The target is the ThiamineS protein from Methanosalsum, or possibly one domain of it. Its binding site spans strands, loops and a little helix, combining hydrophobic side chains, exposed backbone and charged residues.

Target sequence: MSKKINLKLLMGNKSEKKMDVDDECTYEELLNILDINPETVLVLNNGQAVPLDEIIDSGDLTILKIVSGG

The starting binder is a helical minibinder of 87 residues: NPPLYSEEDNQRMIEIIQDLGYIYKMLARAKEAGETEVSEDTINRVEELRRMAMDLIENGMVEEDLKVLAIKLLAAVEELIEEIKNQ

The predicted pose of the binder on its target:
């Protein structure tokens, strides 16, 4: 079965994406589907960093590109 | 209706959030490694990012969800610093 998720992508400019994922999809698997290197991002569920091997618990998901310096 | 947000201010906040994210991941690794100190440079950078974020919240035109995220991520970074110092 599948479930719908809403993503905020903070990978430069802010963008939003809606997609369907398998009910047992993990955050790591989501990053693989999106072709995103997990070392380059922080995944947040309702503002909290999540372990990538955890099954996606629907909420306010953000994929945040990590940027050093400023 | 006039726009509630400035694209420039949003972008400035996104950059702050991204910098905080980098620091969060660095600190999480430091905690996993059993480190008990956080460099003064890191502490000063977090304080600088806090000031910049609060200035944008108070004086800028940033989307609400970005303001909430910045506040939550700041709190998470500051908690990690405290956890490292106390382990």
């Amino acid at each position: 079965m599948s479930k719908k998720i809403n993503l905020k992508l903070l990978m430069g400019n802010k963008s939003e994406k809606k997609m369907d994922v398998d009910d047992e999809c993990t955050y790591e698997e989501l990053l693989n589907i999106l072709d995103i290197n997990p070392e380059t991002v922080l995944v947040l569920n309702n503002g909290q960093a999540v372990p990538l091997d955890e099954i996606i618990d629907s909420g306010d998901l953000t994929i945040l590109k990590i940027v050093s310096g400023g | 209706n006039p726009p509630l947000y400035s694209e420039e201010d949003n972008q400035r906040m996104i950059e702050i959030i991204q910098d905080l994210g980098y620091i969060y991941k660095m600190l999480a690794r430091a905690k996993e490694a059993g480190e008990t100190e956080v460099s003064e440079d890191t502490i000063n950078r977090v304080e600088e990012l806090r000031r910049m974020a609060m200035d944008l919240i108070e004086n800028g035109m940033v989307e609400e969800d970005l303001k909430v995220l910045a506040i939550k991520l700041l709190a998470a970074v500051e908690e990690l610093i405290e956890e490292i110092k106390n382990q």

Structures and outcomes here are computed, so every change in binding is a prediction rather than a measurement. Each round mutates the template, the best design so far, and is compared with it.

## Round 1

What follows from isoleucine in place of the binder's Gln11 and tyrosine in place of Leu66?

Prediction: The pair ranks lower. Ile11 loses the glutamine's faint contact with target Gly12 and Asn13. Tyr66 keeps leucine's packing on target Leu10 and reaches Lys14, which loses its salt bridge to binder Asp65. The ring may disturb that pairing, but neither mutation is tested alone.

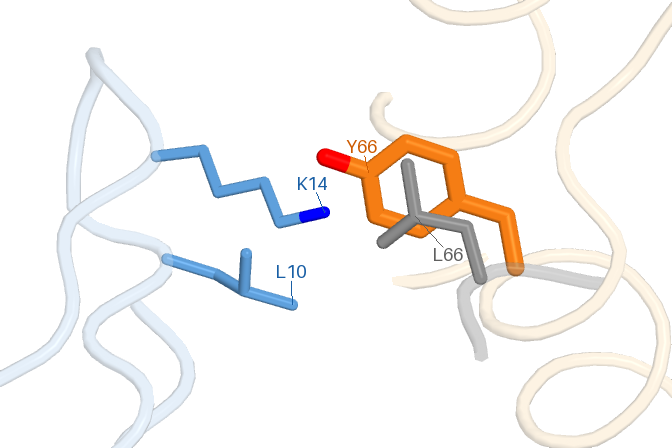
Tyrosine in place of Leu66 near target Leu10 and Lys14, with the old side chain gray, the new one orange and target residues blue. The close-ups each come from a single predicted structure, whose polar contacts are dashed; the discussion ignores those that don't recur across predictions.

## Round 2

How does isoleucine fare in place of Ala53, in the binder's second helix?

Prediction: The ranking is essentially unchanged, and alanine stays. Neither residue steadily touches the target, so the added hydrophobic bulk has nothing there to cover.

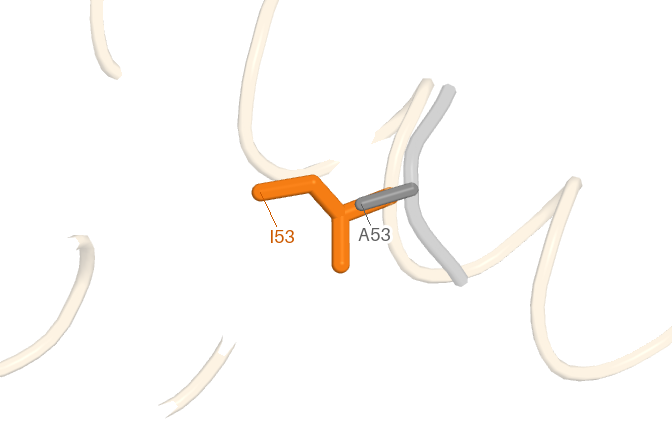
Isoleucine in place of Ala53, with no target residue close enough to draw.

## Round 3

What about leucine in place of Tyr24 and alanine in place of Glu32, both in the binder's first helix?

Prediction: This variant underperforms in silico. Tyr24 rests against target Leu42 and Ala49, whereas leucine only grazes Leu42. Position 32 has no steady target contact either way, so lost ring packing is the likelier, though unproven, cause.

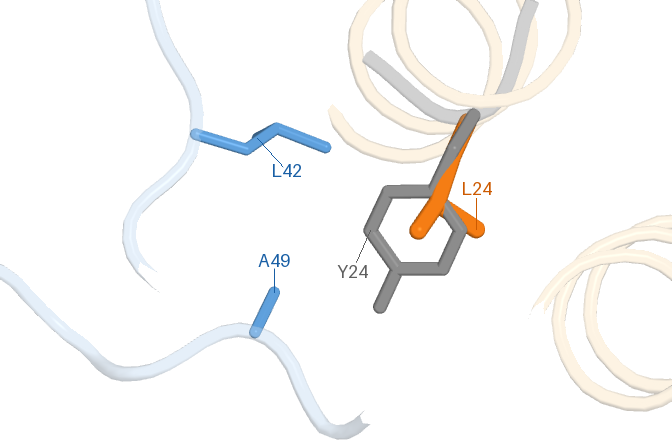
Leucine in place of Tyr24, beside target Leu42 and Ala49.

## Round 4

What happens with glutamine in place of Asp65, in the binder's third helix?

Prediction: The mutation is predicted to diminish binding sharply. Aspartate forms salt bridges with target Lys8 and Lys14, while neutral glutamine only hydrogen-bonds to and packs against Lys8. Attraction to the lysines apparently outweighs any repulsion from the target's nearby Glu16.

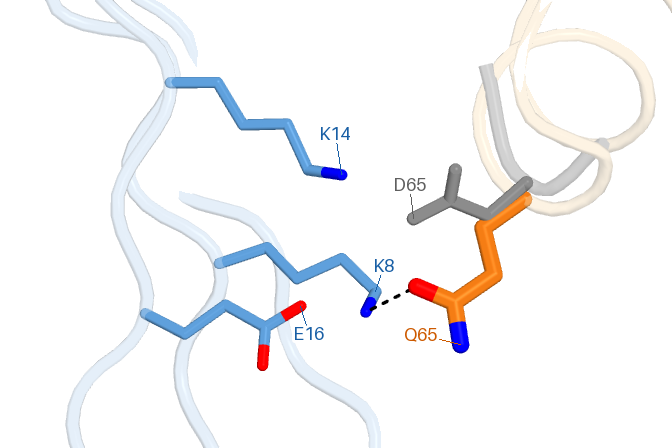
Glutamine in place of Asp65, with target Lys8, Lys14 and Glu16.

## Round 5

How does the binder respond to serine in place of Gln18 and tyrosine in place of Arg29?

Prediction: The pair ranks higher and becomes the template. Gln18 hydrogen-bonds to the backbone of target Leu10 and packs against Leu64 and Val67; the shorter serine bonds to the backbone of Lys65 instead. Tyr29 hydrogen-bonds to target Glu39, where arginine had no steady contact. Binder Gln11 also gains a bond to the backbone of target Gly12. This round cannot divide the credit.

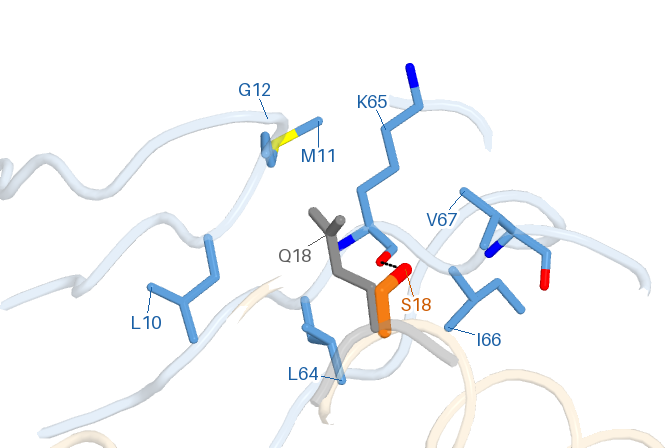
Serine in place of Gln18, among target residues including Leu10, Leu64, Lys65 and Val67.

## Round 6

What does leucine do in place of Ile17, in the binder's first helix?

Prediction: It is predicted to boost binding and is carried forward. Both isomers pack against target Leu64, so that contact alone does not explain the gain. Leucine branches farther from the backbone and may suit the helix or this hydrophobic surface better.

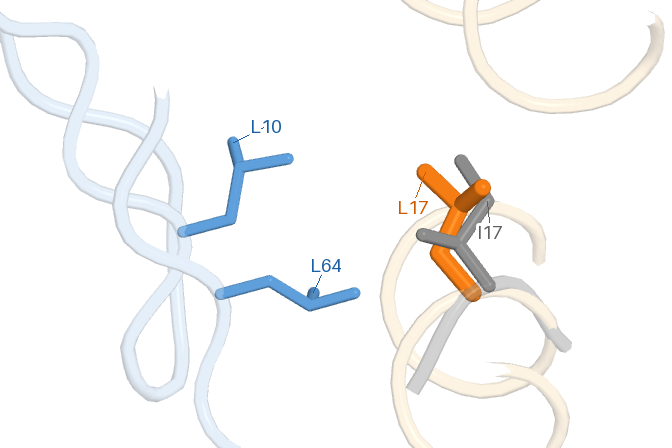
Leucine in place of Ile17, near target Leu10 and Leu64.

## Round 7

What is the effect of methionine in place of the binder's Gly21?

Prediction: The design ranks far lower, and its placement on the target becomes uncertain. Glycine lightly touches target Leu42, Leu64 and Ile66. These would be natural partners for methionine, but the helix probably lies too close to admit a long side chain.

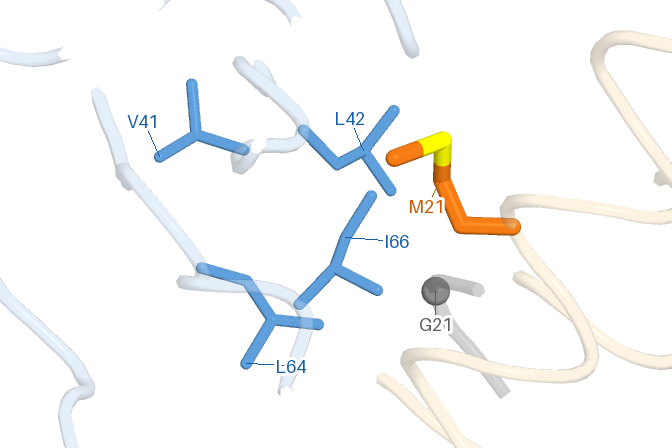
Methionine in place of Gly21, with target Val41, Leu42, Leu64 and Ile66.

## Round 8

And tryptophan in place of Gly21, together with isoleucine in place of Asp65?

Prediction: The pair underperforms badly in silico, yielding no reliable bound arrangement. Tryptophan adds bulk where glycine approaches target Leu42, Leu64 and Ile66, and isoleucine removes the charge that pairs with Lys8 and Lys14. Given rounds 4 and 7, either could be responsible.

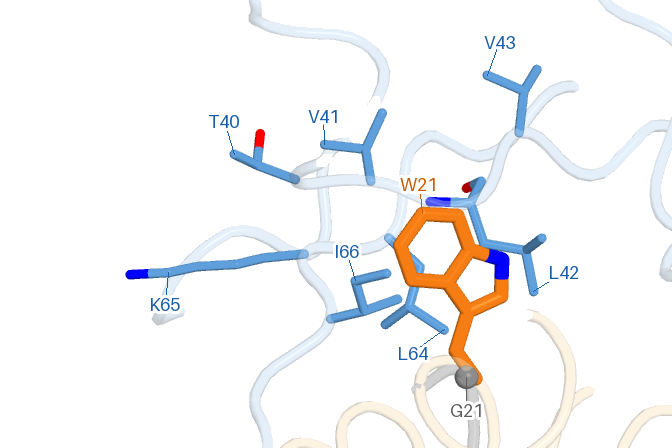
Tryptophan in place of Gly21, laid onto the earlier design's pose near target Leu42, Leu64 and Ile66.

## Round 9

What comes of restoring glutamine in place of the binder's Ser18?

Prediction: The variant ranks about level, and serine stays. Glutamine trades serine's bond to the backbone of target Lys65 for one to that of Leu10, and packs against Leu64, Lys65 and Val67. Binder Gln11 loses its bond to Gly12. The two arrangements seem comparable.

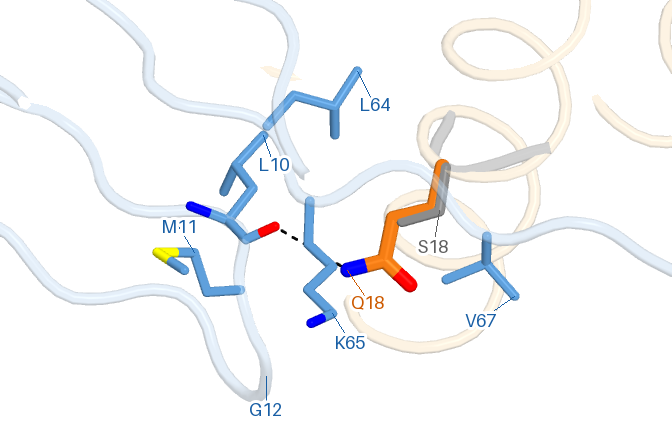
Glutamine in place of Ser18, with target Leu10, Leu64, Lys65 and Val67.

## Round 10

How does aspartate fare in place of Ser18?

Prediction: A large drop in binding is predicted. Aspartate packs against target Val67 but loses the hydrogen bond to the Lys65 backbone. Unlike serine and glutamine, its charged side chain cannot donate to a backbone carbonyl, and sheltering that charge from water is probably costly.

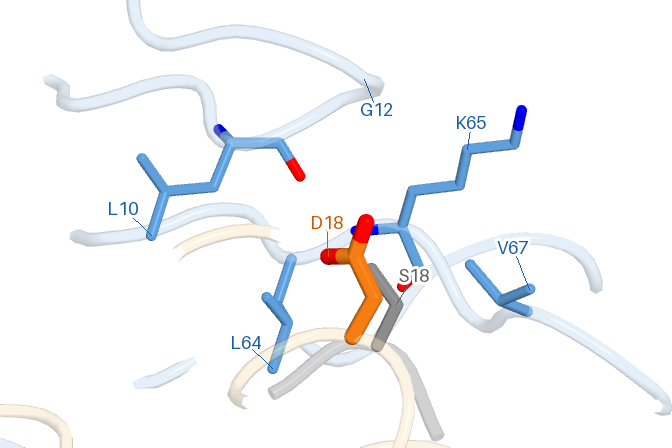
Aspartate in place of Ser18, near target Lys65 and Val67.

## Round 11

What about glutamate in place of the binder's neighbouring Asp19?

Prediction: It outperforms the template in silico and is adopted. Aspartate's hydrogen bond to the backbone of target Gly70 gives way to packing against Gly69. Binder Ser18 also gains packing on target Val67, and Tyr22 on Ile66. With the same charge but more length, glutamate may let the helix settle better along the target's tail.

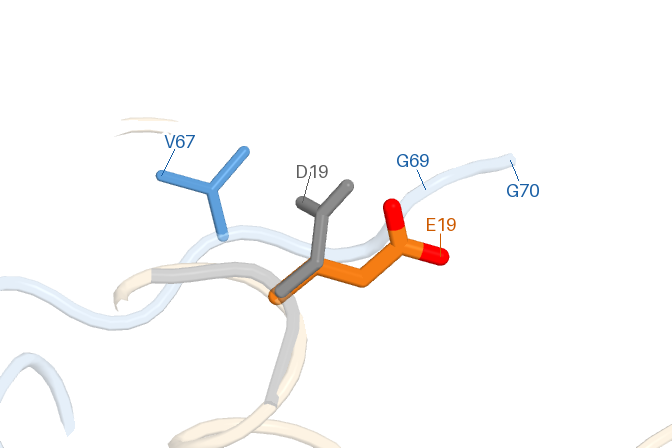
Glutamate in place of Asp19, with target Val67, Gly69 and Gly70.

## Round 12

What happens with glutamine in place of Ser18 and arginine in place of Tyr29, both as in the starting binder?

Prediction: The ranking holds roughly steady, and the template is kept. Glutamine again bonds to the backbone of target Leu10 rather than Lys65, while arginine gives up tyrosine's bond to Glu39. The contacts do not explain why undoing round 5 costs so little, but neither of its mutations appears essential in this template.

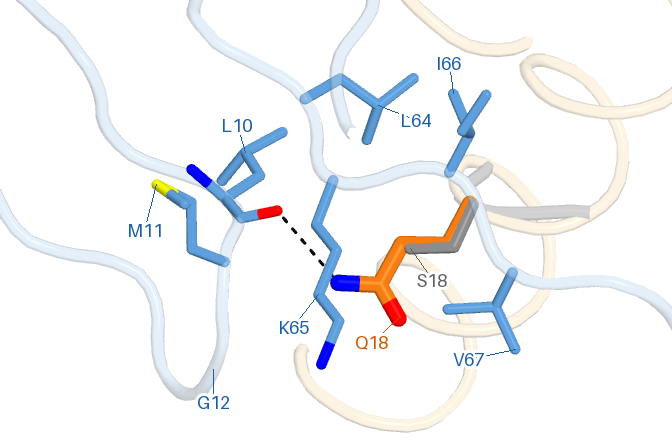
Glutamine in place of Ser18, among target Leu10, Leu64, Lys65 and Val67.

## Round 13

What does alanine do in place of Glu35, in a binder loop?

Prediction: No real change in binding is expected, and glutamate remains. Neither side chain has a steady partner on the target, so this charge seems to matter little to the interface.

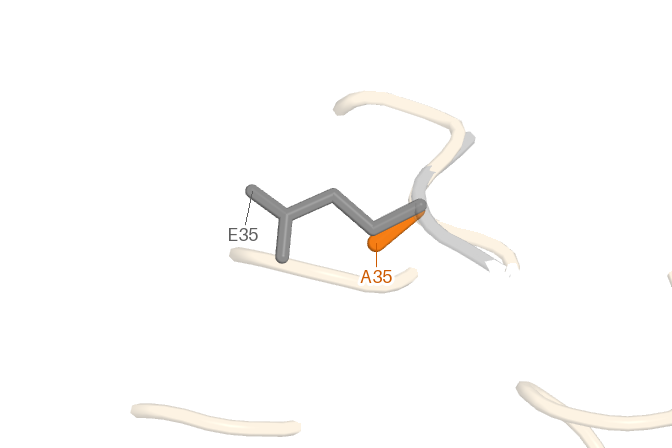
Alanine in place of Glu35, with no target residue close enough to draw.

## Round 14

How does phenylalanine compare in place of the binder's Tyr24?

Prediction: The two rank about equally, so tyrosine stays. Phenylalanine preserves the packing against target Leu42 and Ala49. The hydroxyl thus looks dispensable, and round 3 is consistent with the ring being the useful part.

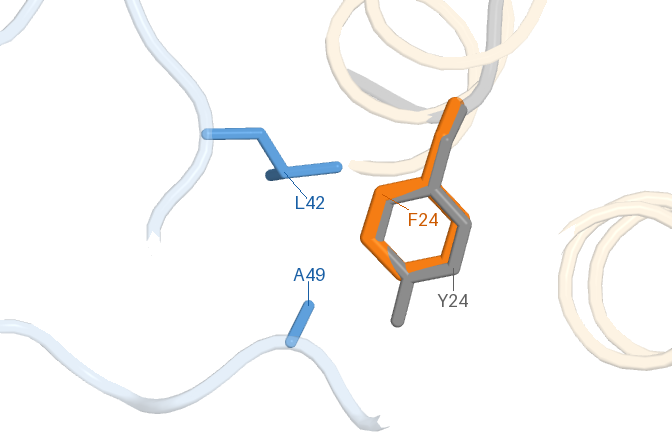
Phenylalanine in place of Tyr24, beside target Leu42 and Ala49.

## Round 15

What follows from tryptophan in place of the binder's Leu17?

Prediction: It ranks much lower. Tryptophan keeps leucine's contact with target Leu64 and adds Leu10, but binder Ile14 loses its packing against Lys14. The large ring may displace its neighbours in a space better suited to leucine.

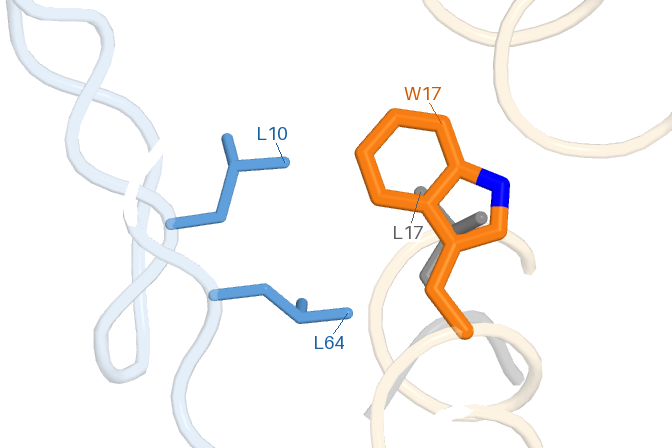
Tryptophan in place of Leu17, with target Leu10 and Leu64.

## Round 16

What is the effect of isoleucine in place of Ser18?

Prediction: The variant underperforms by a wide margin in silico. It loses the hydrogen bonds to target Lys65 and Val67 and only brushes Leu64, Lys65 and Ile66. Binder Glu19 also loses packing on Gly69, and Tyr22 on Ile66 and Val67. A branched, nonpolar side chain probably fits poorly against this exposed backbone.

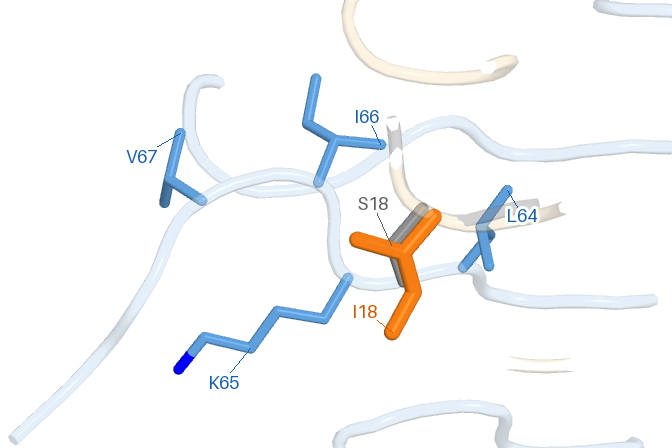
Isoleucine in place of Ser18, near target Leu64, Lys65, Ile66 and Val67.

## Round 17

How does the binder fare with valine in place of Ile14 and lysine in place of Leu17?

Prediction: The pair ranks far lower, and no dependable complex emerges. In the template, Ile14 packs against target Leu10, Asn13 and Lys14, and Leu17 against Leu64. Valine shortens the reach and lysine brings charge to a hydrophobic patch; either may contribute.

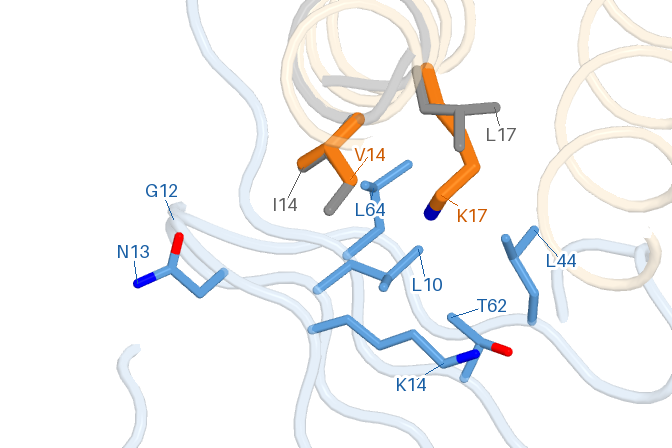
Valine in place of Ile14 and lysine in place of Leu17, laid onto the earlier design's pose near target Leu10, Asn13, Lys14 and Leu64.

## The resulting design

The best design is the template from round 11, carrying Leu17, Ser18, Glu19 and Tyr29. It ranks far higher than the start, with a confidently predicted interface.

Final sequence: NPPLYSEEDNQRMIEILSELGYIYKMLAYAKEAGETEVSEDTINRVEELRRMAMDLIENGMVEEDLKVLAIKLLAAVEELIEEIKNQ

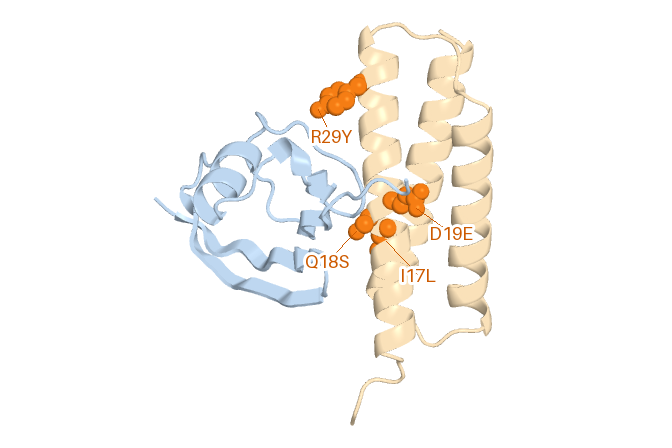
The final complex, with the target pale blue, the binder pale orange and side chains that differ from the start as orange spheres.

## What this target wants

The predictions favor a binder whose first helix lies close along the target's hydrophobic surface, with leucine at 17 against target Leu64, glycine at 21, and probably an aromatic ring at 24 over Leu42 and Ala49. They favor a neutral hydrogen-bond donor, serine or glutamine, at binder position 18, glutamate over aspartate at 19, and a negative charge at 65 between target Lys8 and Lys14.

Binder Ile14 and Leu66 also cover target Leu10, though neither was varied alone. Among the untested positions, Tyr22 lies along target Ile66 to Ser68, Lys25 bonds to the backbone of Pro38 and Val41, and Glu63 pairs with Lys14. In the third helix, Leu69 meets target Leu44 and Lys72 bonds to the backbone of Asn46.

The predictions argue against bulk at binder position 21, tryptophan at 17, aspartate or isoleucine at 18, and neutralizing Asp65. The mutations at 35 and 53, away from the interface, offer no predicted gain.